User: The target is a DipZ thioredoxin-like C-terminal domain-containing protein from Pseudomonadota: MGFVSPEGLRADAANAYSISQPGVNEWSLSGTWTIGAERAVLDKPDGSIVYRFSARDLHLVLGPGFRGKPVPFQVTIDGKAPGSDRGADADADGNGTVTSTRLYQLVRQSGDVEERTFEIRFFDSGVEAYAFTFG

The starting nanobody, numbered sequentially, is: QVQLVESGGGLVQPGGSLRLSCAASGFTLSDRFTSWVRQAPGEGFEWVSSILRDGETNDGDSAKGRFTTSRDDAKNTLYLQMSNLQPEDTGVYYCATIEAEYLFRGYISWGQGTQVTVSS

The predicted pose of the binder on its target:
Amino acid sequence: MGFVSPEGLRADAANAYSISQPGVNEWSLSGTWTIGAERAVLDKPDGSIVYRFSARDLHLVLGPGFRGKPVPFQVTIDGKAPGSDRGADADADGNGTVTSTRLYQLVRQSGDVEERTFEIRFFDSGVEAYAFTFG
Amino acid sequence: QVQLVESGGGLVQPGGSLRLSCAASGFTLSDRFTSWVRQAPGEGFEWVSSILRDGETNDGDSAKGRFTTSRDDAKNTLYLQMSNLQPEDTGVYYCATIEAEYLFRGYISWGQGTQVTVSS
Repeated sequence: MGFVSPEGLRADAANAYSISQPGVNEWSLSGTWTIGAERAVLDKPDGSIVYRFSARDLHLVLGPGFRGKPVPFQVTIDGKAPGSDRGADADADGNGTVTSTRLYQLVRQSGDVEERTFEIRFFDSGVEAYAFTFG
Repeated sequence: QVQLVESGGGLVQPGGSLRLSCAASGFTLSDRFTSWVRQAPGEGFEWVSSILRDGETNDGDSAKGRFTTSRDDAKNTLYLQMSNLQPEDTGVYYCATIEAEYLFRGYISWGQGTQVTVSS
């Protein structure tokens, strides 16, 4: 399954989660999320998704906050700003905004493809996270 | 096996219209998140629009007011109706879907693309 937050997956109810450092293709959450079959929704401001991946591209399907409110985010790769490894939907500092429900291009590794730890922090509630994809 | 086949591209004059099709097989379009994505020569990919499982659509800034995304569930086909095309819309247009195996765990399946060229 790949979910490694120590609280364990608690479907269909708001639960507070903590980050655990993932291995490749594992993921964890921090913050209060409702995890459903199709998506996870951030119930309170300040939450993160952490994913360890090995691919040139990392994409994430995201939707905005409650009533369509834009949600600012910041991406890090191995704890640092993505710089030249940023995808089209984030700036070099990792900042971006979820404005509509779509696929967001968050990381494109510029050099050799390496195993990296991706984190995205959302600063407001209601953001919807559906699926990671990799290229 | 999931397959996506785009068609309907071609050469069109500025201000013209095209309707792109994406025929899906191996899965049901209404069960998936599906997008139109394009790539101009020498550029990265640009998200054009998305359609959700329930049929709700979201358009990128370049598509708003000019492009309409729709889905025909009986034909298992996604459409992109493009109007008022401009040279900046030139590129290869792909449809892409998310194949999810687990919560959060997915991968993109892409078509081979269809060329759109807007030129006088």

Where do they meet?

Reply: The nanobody's CDR3 pairs backbones with target Phe132 and lies against Trp27 and Tyr130. CDR1 and CDR2 reach target Glu38, Val61 and Ser100 to Arg102, while framework Phe45 hydrogen-bonds to target Gln105. All structures and binding effects here are computed, not measured.

User: Take the nanobody mutations Arg53Tyr/Gly106Tyr. Arg53 forms a salt bridge with target Glu38, and Gly106 a backbone hydrogen bond with Phe132.

Reply: Computed binding goes down sharply, and no reliable pose emerges. Tyrosine may not fit where glycine meets the target's strand, though either mutation could be responsible.

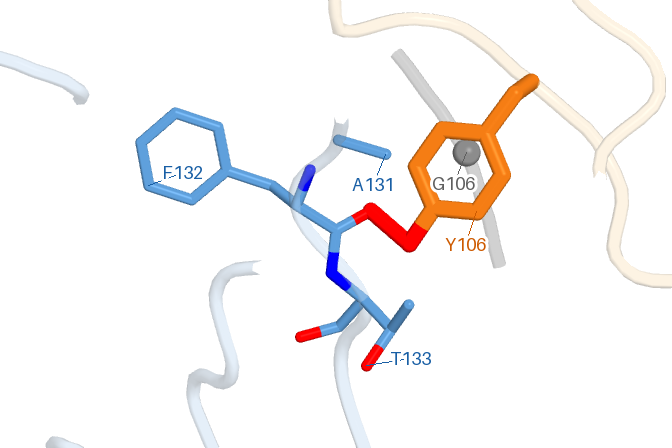
Gly106Tyr beside Phe132, with the old residue gray, the new orange and the target blue. These views use one predicted model apiece and draw its polar contacts as dashes; the description keeps to bonds found in a majority of the models.

User: What about Ala100Phe/Phe104Leu? Ala100 has no lasting contact; Phe104 nestles among target Trp27, Ala40, Ile49, Tyr130 and Phe132.

Reply: This candidate is predicted to bind more tightly and becomes the current lead. Phe100 covers target Tyr130 and Ala131, while Leu104 keeps Trp27 and the backbone bond to Phe132. Added hydrophobic burial may help, but the mutations share the credit.

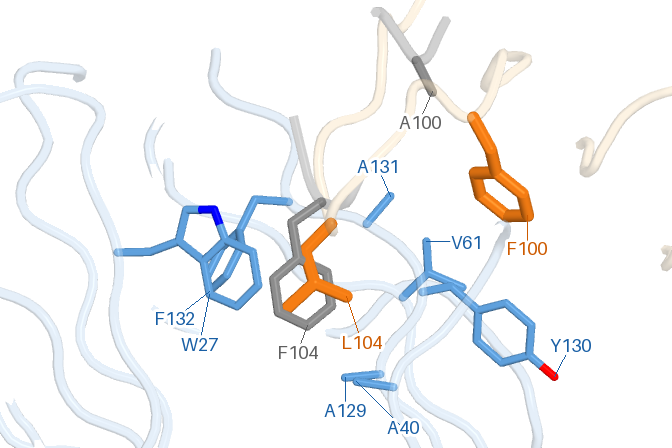
Phe104Leu and Ala100Phe near target Trp27, Tyr130 and Ala131.

User: And Leu103Pro? That nanobody leucine touches target Met1, Leu9 and Trp27.

Reply: Computed binding goes up, so proline joins the lead. It retains Leu9 and Trp27, and neighboring Tyr102 gains target Gly36. Proline restricts the backbone and may hold CDR3 in a suitable shape.

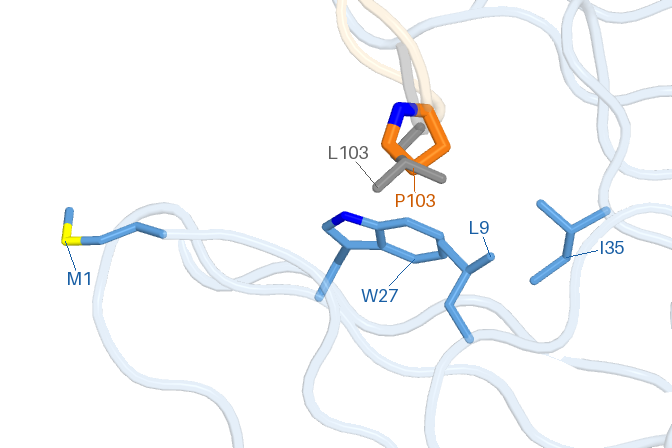
Leu103Pro near target Leu9 and Trp27.

User: Phe100Ile/Leu104Phe/Ile108Gln? Phe100 rests on target Tyr130 and Ala131, Leu104 on Trp27, Ala129 and Tyr130; Ile108 grazes target Leu103.

Reply: The combination is predicted to be very harmful. Gln108 hydrogen-bonds to target Thr133 and Ile100 adds Glu38, but Phe104 reaches toward Ile49, its backbone bond switching from Phe132 to Tyr130. The ring may disturb the strand pairing.

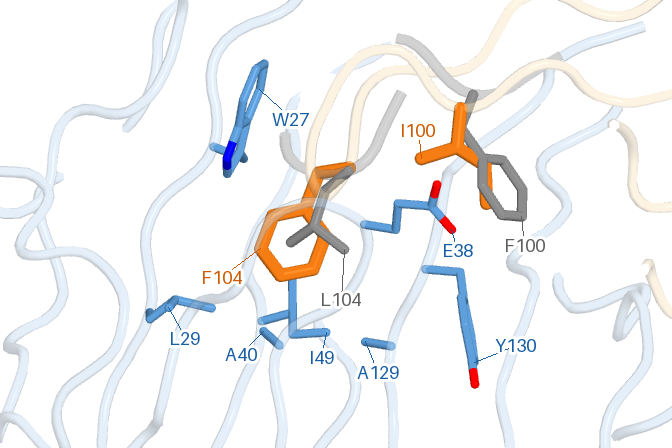
Leu104Phe and Phe100Ile near target Trp27, Ile49 and Tyr130.

User: How does Ile108Glu fare alone, replacing that light touch on target Leu103?

Reply: It is predicted to bind far more weakly. The pose shifts, Glu108 finds no steady partner, and framework Phe45 and Trp47 lose target Gln105. An unpartnered charge may be costly in this setting.

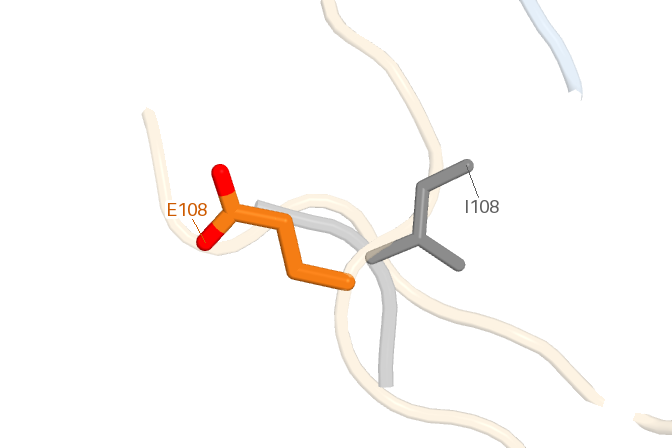
Ile108Glu, with the old binder laid onto the new pose and no target residue close enough to draw.

User: Asn58Asp/Arg105Asn? Asn58 touches target Ser100; Arg105 hydrogen-bonds to Tyr51 and leans on Phe134.

Reply: Computed binding goes down steeply. Asp58 hydrogen-bonds to Ser100, but the nanobody moves and Asn105 meets target Met1 instead. Asparagine is probably too short to replace arginine's contacts.

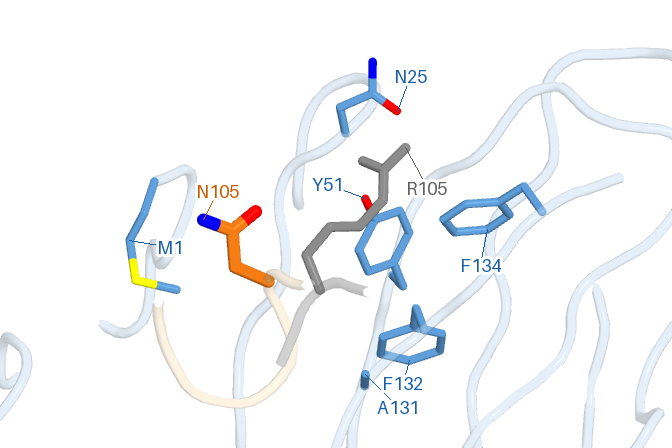
Arg105Asn near target Met1, Tyr51 and Phe134.

User: Arg53Lys/Ile98Thr/Leu104Phe? Arg53 pairs with target Glu38, Ile98 contacts Thr133, and Leu104 sits against Trp27.

Reply: Much weaker binding is predicted. Lys53 preserves the salt bridge, but Thr98 only brushes Thr133. Phe104 again extends toward target Ile49, and Arg105 loses Phe134. Extra bulk at 104 or polarity at 98 could be the cost.

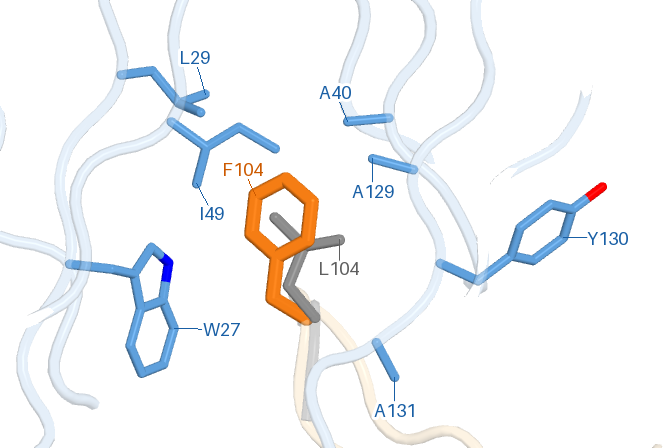
Leu104Phe near target Trp27, Leu29 and Ile49.

User: Asn58Asp/Tyr102Gly? Asn58 meets target Ser100, and Tyr102 lies over Ile35, Gly36 and Ala37.

Reply: Computed binding goes down. Asp58 stays on Ser100, but Gly102 hardly reaches the target and Pro103 loses Trp27. Removing the ring likely sacrifices packing and loosens the loop.

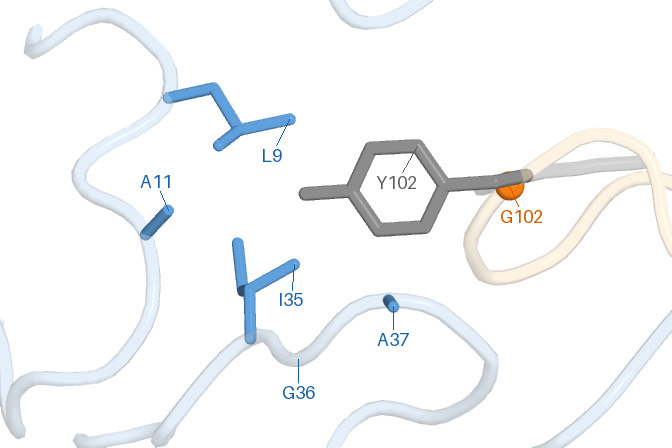
Tyr102Gly near target Ile35, Gly36 and Ala37.

User: Ser50Arg? The serine only skims target Thr101 and Arg102.

Reply: This mutation is predicted to be strongly harmful. Arg50 gains nothing, while Phe33 loses target Val61, Leu52 loses Thr101 and Phe45 loses Gln105. A long cation beside target Arg102 may crowd and repel it.

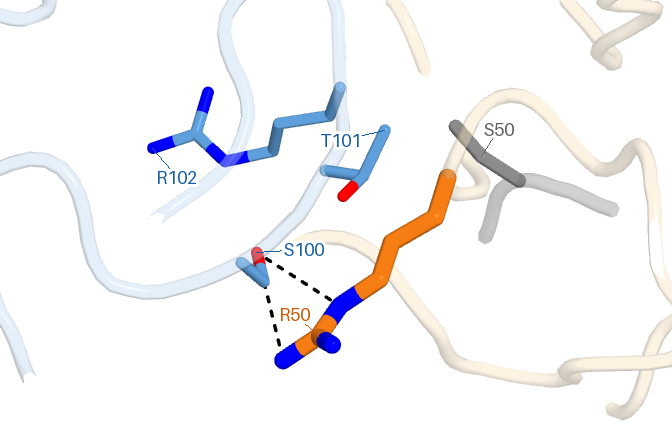
Ser50Arg near target Thr101 and Arg102.

User: Arg53His/Ile98Leu/Gly106Gln? The original residues engage target Glu38, Thr133 and the Phe132 backbone, respectively.

Reply: The candidate is predicted to bind much more weakly, with no dependable pose. As before, replacing Gly106 may obstruct backbone pairing, but Arg53 changes both times too.

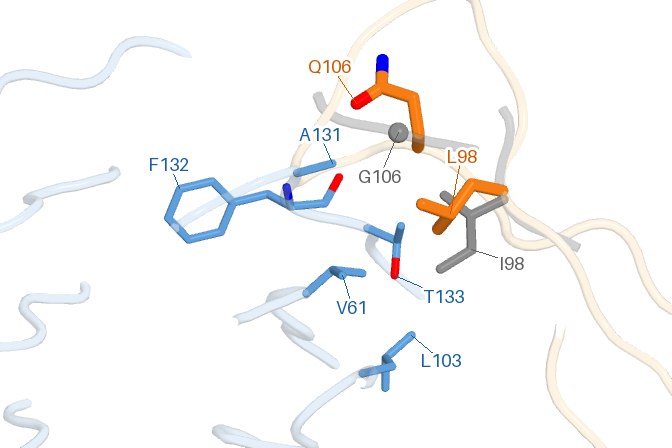
Gly106Gln and Ile98Leu laid onto the earlier design's pose, near target Val61, Phe132 and Thr133.

User: Asn58Ile/Pro103Phe? Asn58 borders target Ser100, and Pro103 touches Leu9 and Trp27.

Reply: Computed binding goes down a long way. In a shifted pose, Ile58 meets target Thr101 and Tyr130, and Phe103 spreads across Ala37 to Ala40 as Tyr102 loses Gly36 and Ala37. The new ring may displace its neighbor.

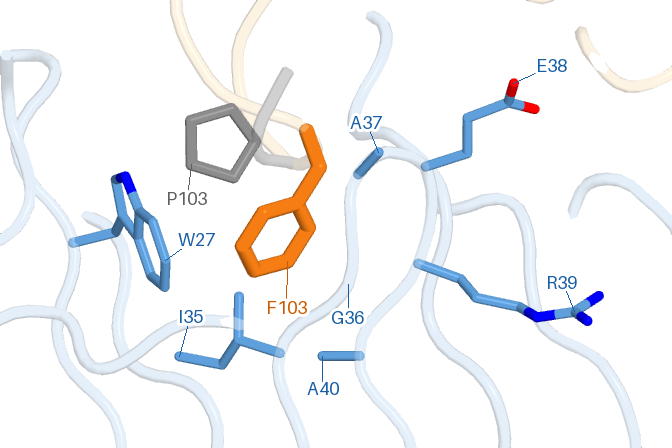
Pro103Phe near target Trp27, Ala37 and Arg39.

User: Phe33Trp/Tyr102His/Arg105Ala? Phe33 contacts target Val61 and Thr101, Tyr102 covers Ile35 to Ala37, and Arg105 holds Tyr51 and Phe134.

Reply: These are predicted to be very harmful together. Trp33 gains a hydrogen bond to the target's Thr101 backbone, but the pose moves, His102 drifts to Met1 and Ala105 has no steady contact. The CDR3 losses probably outweigh the gain.

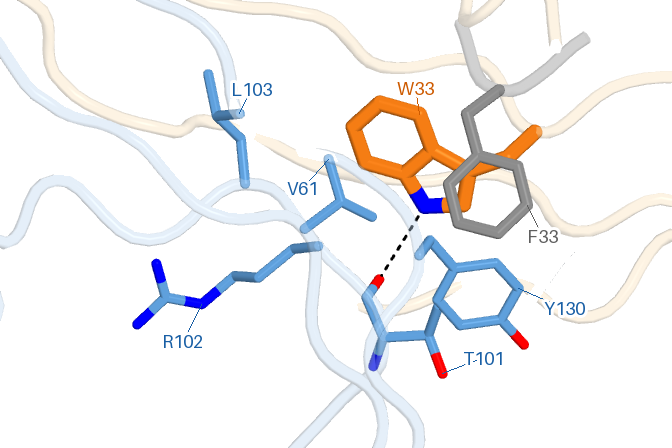
Phe33Trp near target Val61, Thr101 and Arg102.

User: Leu52Arg/Asn58Asp/Ile108Glu? Leu52 rests on target Thr101 and Asn58 on Ser100; Ile108 grazes target Leu103.

Reply: Tighter binding is predicted, making this the current lead. Arg52 skims Thr101, Asp58 keeps Ser100, and Glu108 now hydrogen-bonds to target His59 and Thr133. Glutamate alone is predicted to be harmful, so its value seems to depend on the accompanying mutations letting it reach these partners.

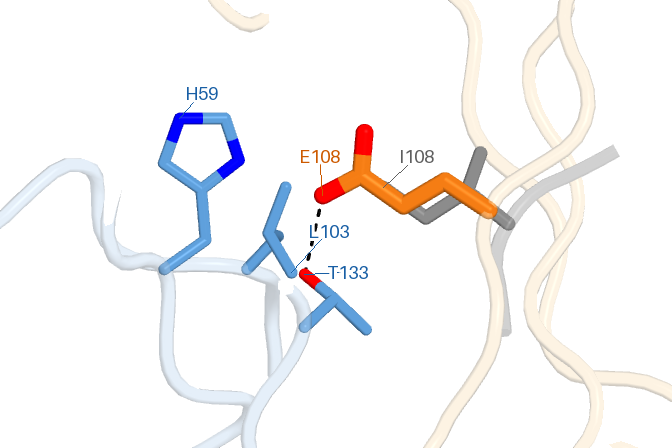
Ile108Glu near target His59 and Thr133.

User: Ile98Met/Phe100Tyr? Ile98 now touches target Leu103, and Phe100 contacts Val61, Tyr130 and Ala131.

Reply: Computed binding goes down drastically, and no trustworthy pose remains. A longer chain or a buried hydroxyl might fit poorly, but there are no contacts to check.

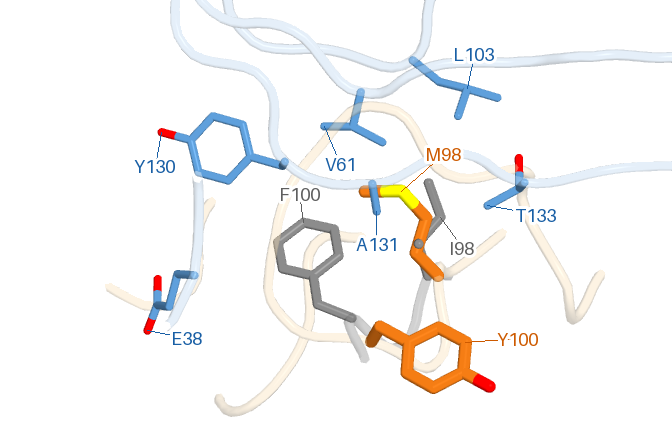
Phe100Tyr and Ile98Met laid onto the earlier design's pose, near target Val61, Leu103 and Tyr130.

User: Arg53Gln/Glu56Arg/Ile98Val? Arg53 bridges to target Glu38, Glu56 has no regular partner, and Ile98 meets target Leu103.

Reply: The set is predicted to be helpful and becomes the current lead. Val98 settles on target Val61, and Ser50 hydrogen-bonds to the Thr101 backbone. Neither Gln53 nor Arg56 makes steady contact, so the salt bridge appears dispensable here. Smaller valine may allow closer seating, though its effect is not isolated.

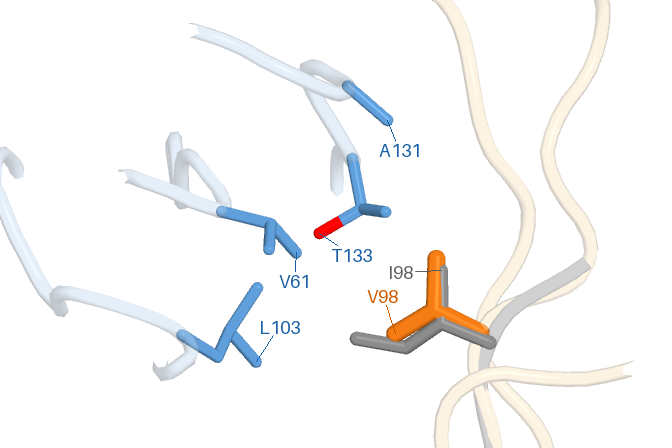
Ile98Val near target Val61 and Leu103.

User: Phe33Leu/Asp58Gly/Tyr102Arg? Phe33 spans target Val61, Thr101 and Arg102; Asp58 touches Thr101; Tyr102 covers Ile35 to Ala37.

Reply: This candidate is predicted to bind far more weakly. Leu33 and Gly58 both lose Thr101, as do the hydrogen bonds from Ser50 and Arg52, and the nanobody's Arg102 leaves its patch. Both contact areas probably suffer.

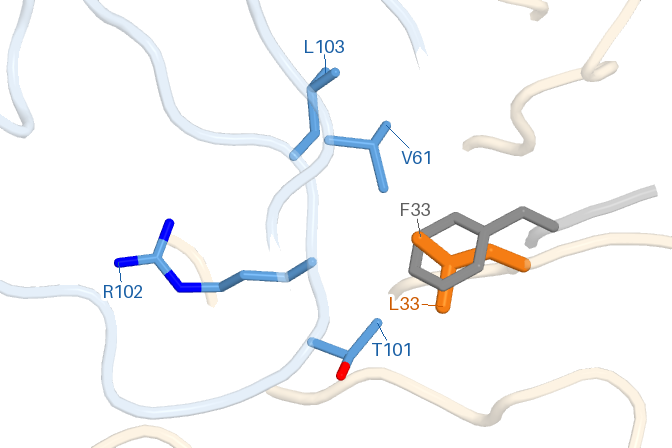
Phe33Leu near target Val61, Thr101 and Arg102.

User: Phe33Tyr/Tyr102Gly/Leu104Met? Phe33 and Tyr102 sit as just described, and Leu104 contacts target Trp27, Ala129 and Tyr130.

Reply: Computed binding goes down heavily. Tyr33 adds hydrogen bonds to the target backbone and Met104 reaches Ile49, but Gly102 has no steady contact and Arg105 loses Phe134. Losing Tyr102 is again a plausible cause.

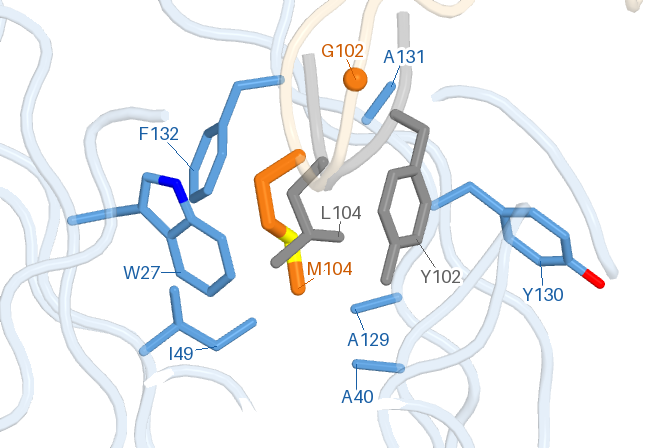
Leu104Met and Tyr102Gly near target Trp27, Ile49 and Phe132.

User: Which design is best overall?

Reply: The lead carrying Leu52Arg/Arg53Gln/Glu56Arg/Asn58Asp/Ile98Val/Ala100Phe/Leu103Pro/Phe104Leu/Ile108Glu, which has a confidently modelled interface and is predicted to bind far more tightly than the start: QVQLVESGGGLVQPGGSLRLSCAASGFTLSDRFTSWVRQAPGEGFEWVSSIRQDGRTDDGDSAKGRFTTSRDDAKNTLYLQMSNLQPEDTGVYYCATVEFEYPLRGYESWGQGTQVTVSS

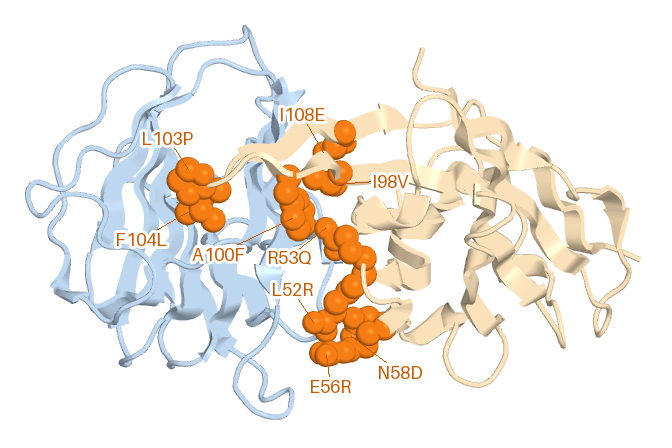
The final complex, with the target pale blue, the binder pale orange and changed side chains as orange spheres.

User: What does this target want from a binder?

Reply: The predictions favor a CDR3 that bonds to the target's Phe132 backbone through Leu104 and Gly106. Around these, they favor aromatic Phe100 on target Tyr130 and Ala131, Tyr102 over Ile35 to Ala37, rigid Pro103 against Leu9 and Trp27, and long Arg105 on Phe134. Nanobody Phe33 and compact Val98 cover target Val61, small Ser50 and Arg52 hydrogen-bond to Thr101, and Glu108 suits when it reaches His59 and Thr133.

They argue against arginine at nanobody position 50 and an unpartnered charge at 108. Less certainly, since those mutations come in groups, they disfavor bulk at 104 or 106 and replacing Tyr102 or Arg105.